# Reading a minibinder interface, mutant by mutant

The target, a cytoplasmic protein: MQTFMPYPDFRESALVLDRRRLGKQRVEALQVLRGLIVPGYGWRRHPAVRMWTGYEEALVRYGLEVCRVWRERGHQDSCAATLVADLAGVRPGAPVRGQRELAEAGELPPWLGDEALHRSHRSALVRKDPEVYGEVFPGEPGDLPYVWPPSDRDPGAAAG

The starting minibinder, 63 residues long: MTEQDKEFLEELKDIRELYLEDDDEPMPNAWKDAVKILVKNYEFKVGLTLKEEIDFLEEEENQ

The site on the target had a strongly basic side, formed by R19, R20, R21, K24, R26 and K128. It also offered the nonpolar V27 and L30, the polar Q31, and loops carrying Y41, W43, H46 and S78. The binder met the basic side with helix 1 and the acidic loop that followed it. The far end of that loop lay against target W43 and H46, while helix 2 ran from target Q31 toward S78.

The structures were modeled rather than measured, and every verdict on binding is a prediction drawn from them. Each mutant was compared with the parent sequence, meaning the best design up to that point.

## 1. D33Y/K45H

The double mutation D33Y/K45H was expected to reduce affinity sharply. In the parent sequence, binder D33 hydrogen-bonded to target Q31 and Y41 and rested against W43, whereas binder K45 only grazed target Q76. The mutant could not be placed reliably on the target. A tyrosine ring may have been too large for the space around position 33, although the two mutations were not separated. Neither was kept.

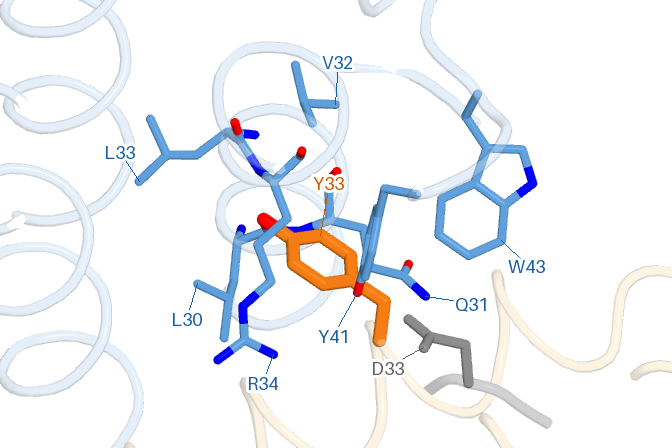
D33Y laid onto the parent's pose, with the old side chain gray, the new one orange, and target residues including Q31, Y41 and W43 blue. The close-ups each come from a single predicted structure, whose polar contacts are dashed; a bond that most other predictions lack is treated as absent in the text.

## 2. E25Q

E25Q left predicted affinity essentially unchanged. This binder loop residue hydrogen-bonded to target H46 through its backbone and lay against target H46, P47 and W148. Glutamine, similar in shape but neutral, preserved all of this, suggesting that the charge contributed little here. The parent sequence stayed as it was.

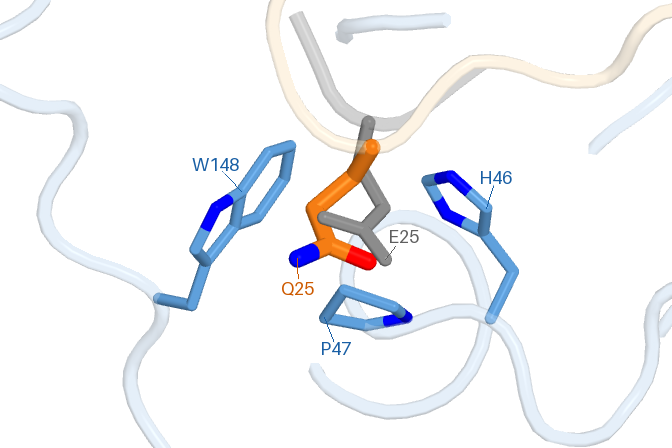
E25Q beside target H46, P47 and W148.

## 3. E10N/Y19R/N41S

Lower affinity was predicted for E10N/Y19R/N41S, and it was set aside. Binder Y19 had leaned on target K24, E28 and Q31 and hydrogen-bonded to Q31, but arginine merely brushed target R20 and K24. Binder S41 formed a hydrogen bond to target T82, and position 10 had no lasting contact in either form. The binder also shifted, and its D14 and E17 lost their salt bridges to target R20. Trading an aromatic ring for a positive charge beside a basic surface was a plausible cause, though this mutant could not establish it.

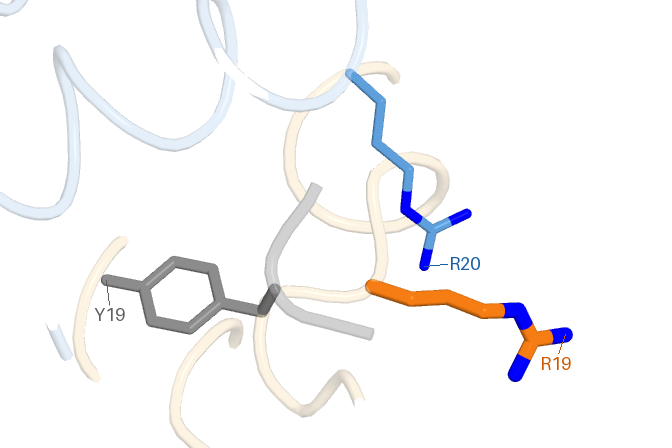
Y19R near target R20, with the old binder laid onto the new pose.

## 4. D24N/P28W/I37Q

D24N/P28W/I37Q was expected to weaken binding greatly and was discarded. No dependable bound structure emerged, leaving only the old contacts as clues. Binder D24 had formed a salt bridge with target K128 and a hydrogen bond with Y146, binder P28 had skimmed target W43, and binder I37 had sat against target L30. Losing a charge, a rigid proline or a hydrophobic contact could each have hurt.

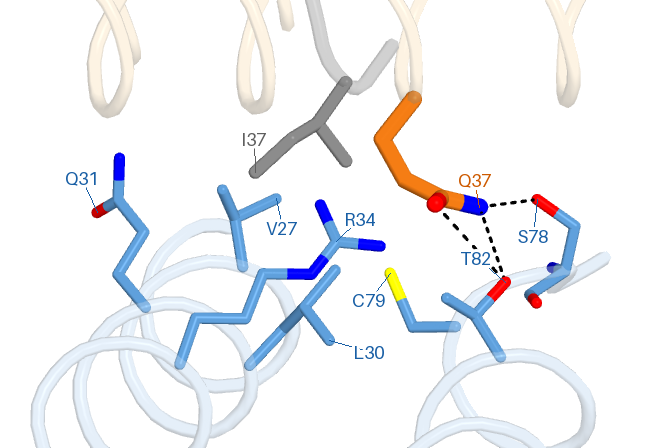
I37Q among target residues including V27, L30, Q31 and R34.

## 5. P28M

For P28M, the prediction was a large loss of affinity, so proline stayed. Binder P28 hardly reached target W43, yet without it the model found no convincing placement. Direct contact did not explain this. Because proline restricts the backbone, it may have held the loop in a shape that presented its neighbors to the target. The same reasoning would fit P28W in mutant 4.

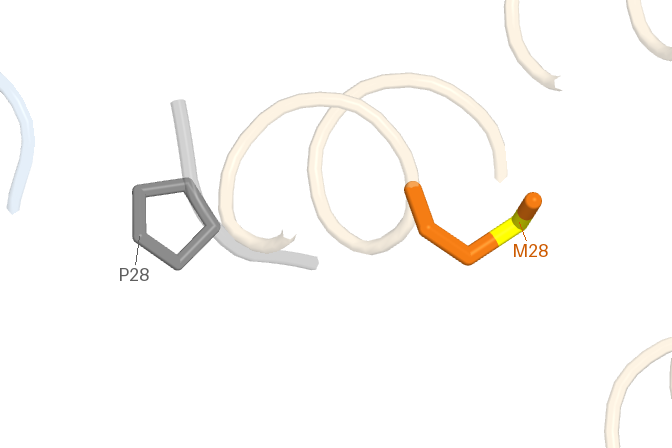
P28M laid onto the parent's pose, with no target residue close enough to draw.

## 6. N41S

N41S was expected to enhance affinity, and this mutant became the parent sequence. Asparagine in helix 2 had simply rested on target S78. Serine kept that contact and added a hydrogen bond to target T82, so a short hydroxyl side chain appeared to suit this polar spot. Elsewhere, binder E21 replaced D14 and E17 as the salt-bridge partner of target R20, binder E25 hydrogen-bonded to the backbone of target M1, and binder M27 reached target G42. Since N41S helped alone, the predicted loss in mutant 3 probably arose from its companions.

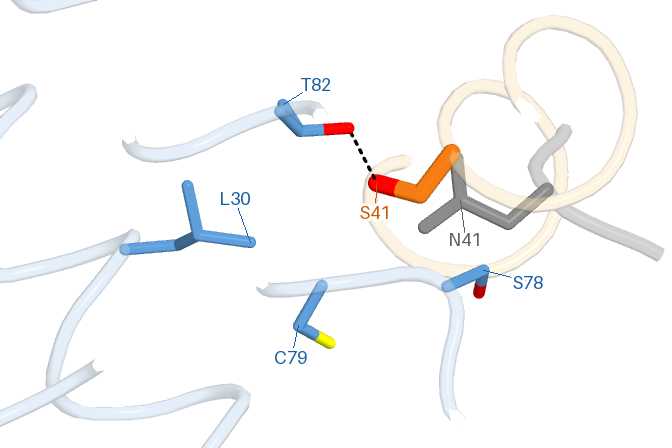
N41S with target L30, S78, C79 and T82.

## 7. E43G/K51Q/E60V

Predicted affinity rose with E43G/K51Q/E60V, and all three mutations were carried forward. Position 43 in helix 2 and positions 51 and 60 in helix 3 had no persistent contact with the target, before or after. Packing changed elsewhere: binder E11 met target W70 and binder A34 met target V27, while binder Y19 and I37 packed less against target Q31. Any benefit was presumably indirect and could not be assigned to one mutation.

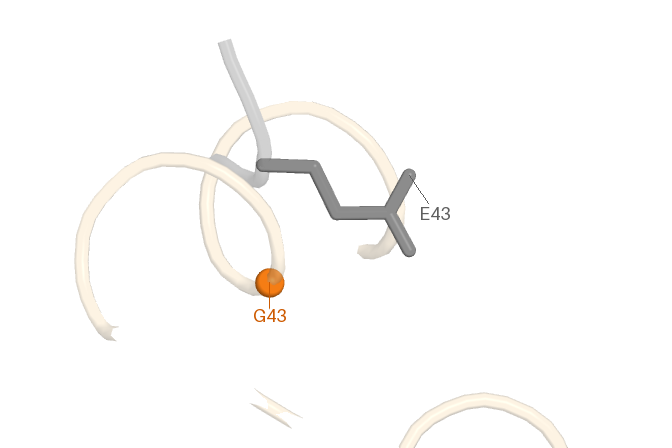
E43G, with no target residue near enough to be shown.

## 8. I15V/L18P/D24N

I15V/L18P/D24N brought a steep fall in expected affinity and was dropped. In helix 1, binder I15 had covered target G23 and K24, and binder L18 had lain along target R20, R21 and K24, whose long side chains offer nonpolar surface beneath their charges. The mutant gave no trustworthy complex. Proline could have disrupted the helix, valine offered less bulk, and asparagine could not retain the salt bridge from binder D24 to target K128. Their separate costs remained unknown.

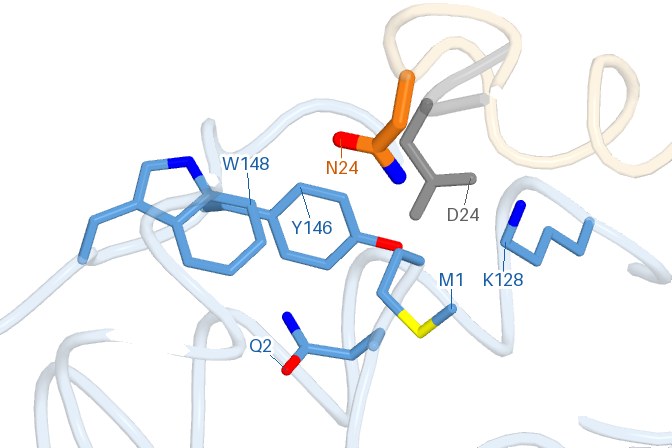
D24N laid onto the parent's pose, near target residues including M1, K128 and Y146.

## 9. Y19W/E25V/S41L

Y19W/E25V/S41L was predicted to bind much more weakly and was not adopted. Binder W19 still lay on target K24 and hydrogen-bonded to Q31, and it also touched target V27. Binder V25 settled against target H46 and W148. Binder L41, however, contacted target S78 without serine's hydrogen bond to T82, and binder E21 lost its salt bridge to target R20. The added hydrophobic contact apparently failed to repay what was lost, though no single mutation could be blamed.

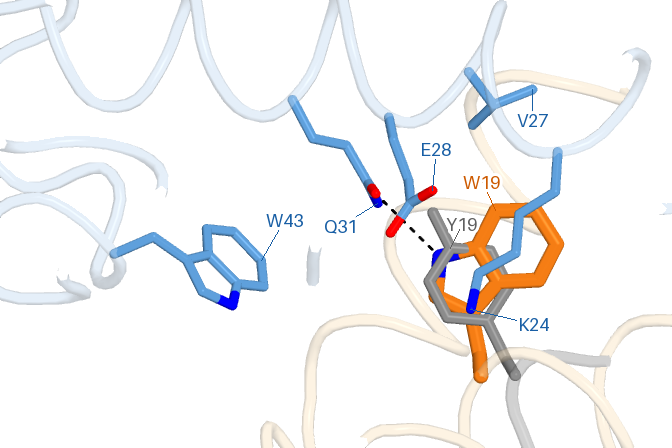
Y19W with target K24, V27, E28, Q31 and W43.

## 10. D14E/A30S/S41N

A severe drop in affinity was expected from D14E/A30S/S41N, so the parent sequence was retained. Binder D14 had paired with target R19, the backbone of binder A30 had hydrogen-bonded to target Q31, and binder S41 had bonded to target T82. The mutant's position on the target was too uncertain to interpret. Undoing N41S probably contributed, while the longer acid at 14 or the added hydroxyl at 30 may also have fitted poorly.

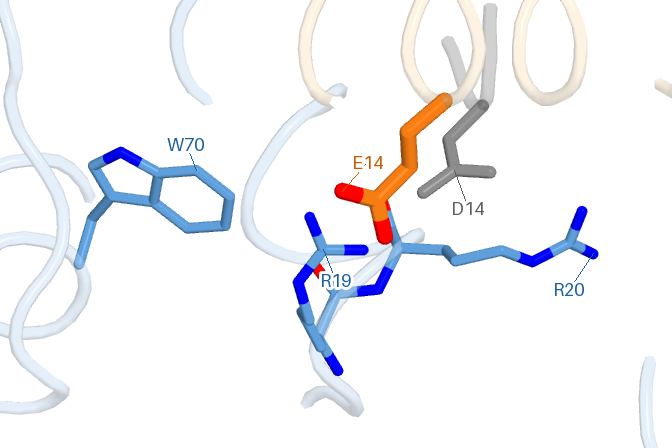
D14E laid onto the parent's pose, beside target R19, R20 and W70.

## 11. Y19N

The single mutation Y19N was expected to reduce affinity and was not kept. Binder Y19 had both packed against target K24 and hydrogen-bonded to Q31. Asparagine scarcely reached K24 and lost the bond. With arginine in mutant 3 also missing these interactions, the position seemed to favor an aromatic ring bearing a polar group. Tryptophan had preserved both in mutant 9, but its own effect was obscured by the other mutations.

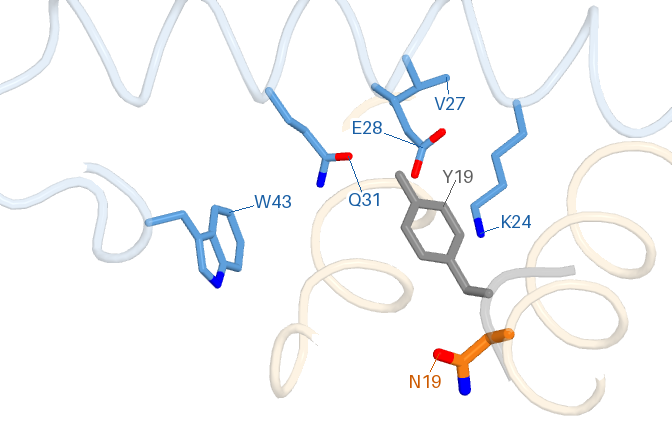
Y19N amid target residues including K24, V27 and Q31.

## 12. R16K/L50S

R16K/L50S improved predicted affinity and became the new parent sequence. Neither position 16 in helix 1 nor position 50 in helix 3 engaged the target steadily, with the old side chains or the new. The first mutation conserved a positive charge, and the second exchanged a hydrophobic residue for a small polar one. The contacts offered no explanation for the gain.

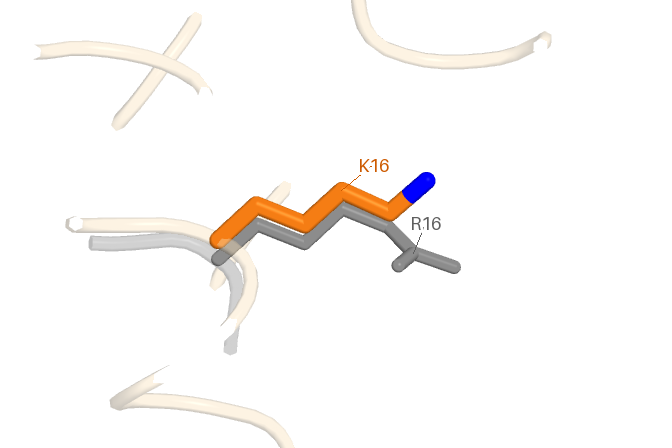
R16K, with no target residue within drawing distance.

## 13. E21Q/L38K

With E21Q/L38K, modeled affinity fell far below that of the parent sequence, and the pair was rejected. At binder position 21, the salt bridge to target R20 became a hydrogen bond. Binder L38 had rested on target V27, whereas lysine lay against target S78 and C79 and hydrogen-bonded to S78 and T82. Such new bonds need not be a net gain, because a charged group must shed water to make them. That cost, the lost hydrophobic contact or the lost ion pair could have been responsible.

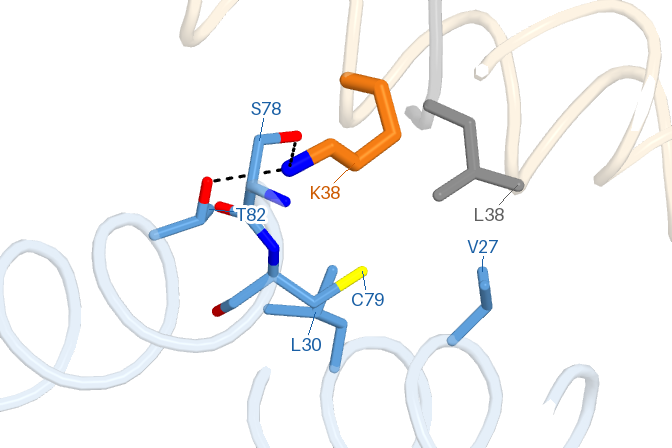
L38K with target V27, L30, S78, C79 and T82.

## 14. D22G

D22G was expected to reduce affinity, so aspartate remained. From the binder loop, D22 had formed salt bridges with target R21, K24 and K128, and glycine made no stable contact in its place. Other binder acids rearranged, E17 pairing with target R20 and E21 moving to target R21, but apparently did not compensate. The likeliest cause was the loss of a well-placed negative charge, perhaps compounded by a more flexible loop.

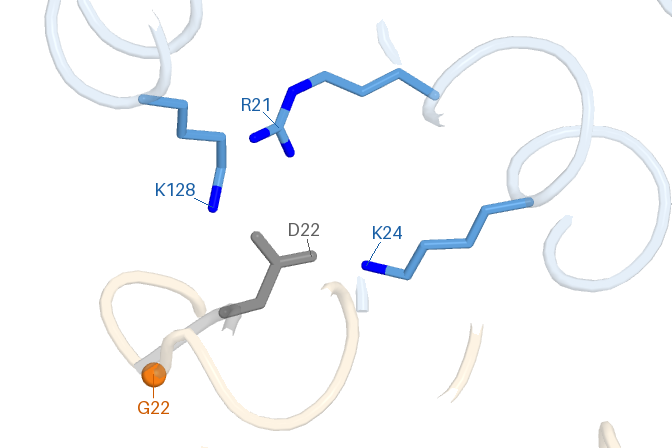
D22G beside target R21, K24 and K128.

## 15. E11F/D22N/Y42A

Much weaker binding was predicted for E11F/D22N/Y42A, which was not carried forward. Binder F11 lay against target G23 and W70 but gave up glutamate's salt bridge to target R26. Binder N22 only grazed target K128, and the neighboring D24 lost its salt bridge to that lysine too. Y42A removed a marginal contact with target S78. Stripping acids from a surface facing basic residues was a reasonable explanation, consistent with D22G, although the effects were not isolated.

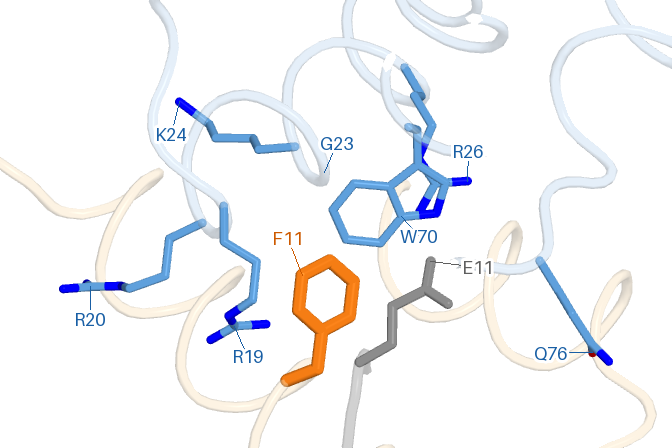
E11F among target residues including G23, R26 and W70.

## 16. D33A

D33A made no appreciable difference to expected affinity, and the parent sequence stood. Binder D33 had hydrogen-bonded to target Q31 and Y41 and touched W43, while alanine retained only a glancing contact with Q31. Binder Y42 and K45 gained contacts with target S78, which may have offset the loss. The aspartate's bonds thus appeared dispensable, so mutant 1 more likely suffered from tyrosine's bulk or from K45H.

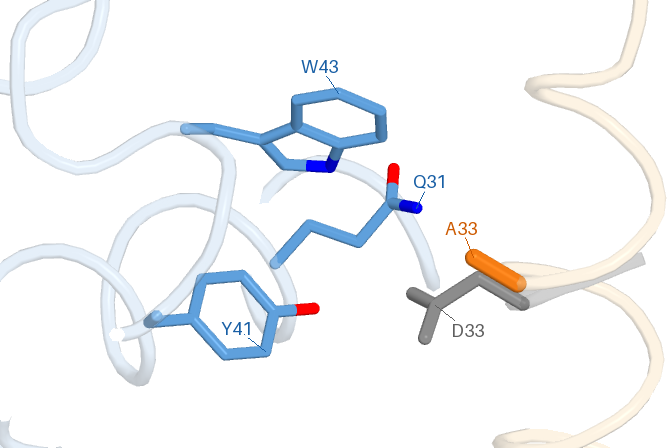
D33A with target Q31, Y41 and W43.

## The best design and what the target favors

Mutant 12 was the best design overall, with predicted affinity far above that of the start. It carried R16K/N41S/E43G/L50S/K51Q/E60V.

Its sequence: MTEQDKEFLEELKDIKELYLEDDDEPMPNAWKDAVKILVKSYGFKVGLTSQEEIDFLEEVENQ

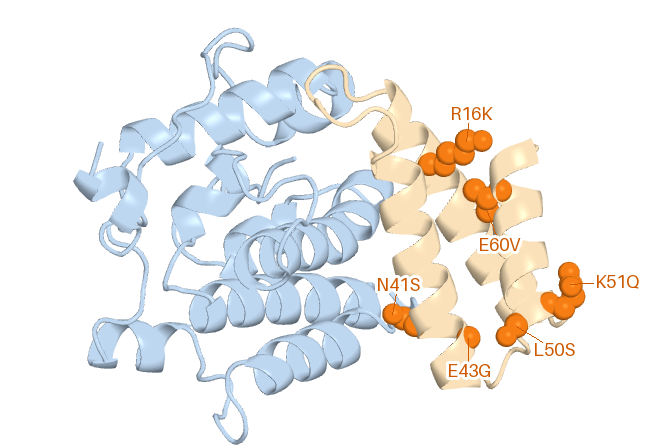
The final complex, with the target pale blue, the binder pale orange, and side chains that differ from the start as orange spheres.

The predictions favored acidic side chains facing the target's basic surface. The clearest case was binder D22, paired with target R21, K24 and K128. Binder E11, D14, E21 and D24 also formed salt bridges, but were changed only alongside other residues. Single mutations supported tyrosine at 19 to span target K24 and Q31, serine at 41 to bond with target T82, and proline at 28, probably to shape the loop. Nonpolar side chains completed the modeled interface, with binder I15 and L18 against the target stretch from R20 to K24, and binder A34, I37 and L38 around target V27.

Binder positions 25 and 33 tolerated glutamine and alanine, respectively. The predictions argued against removing the charge at 22, shortening Y19 or replacing P28. Less directly, they disfavored proline in helix 1, positive charge at 19 or 38, and bulky side chains at 33 or 41.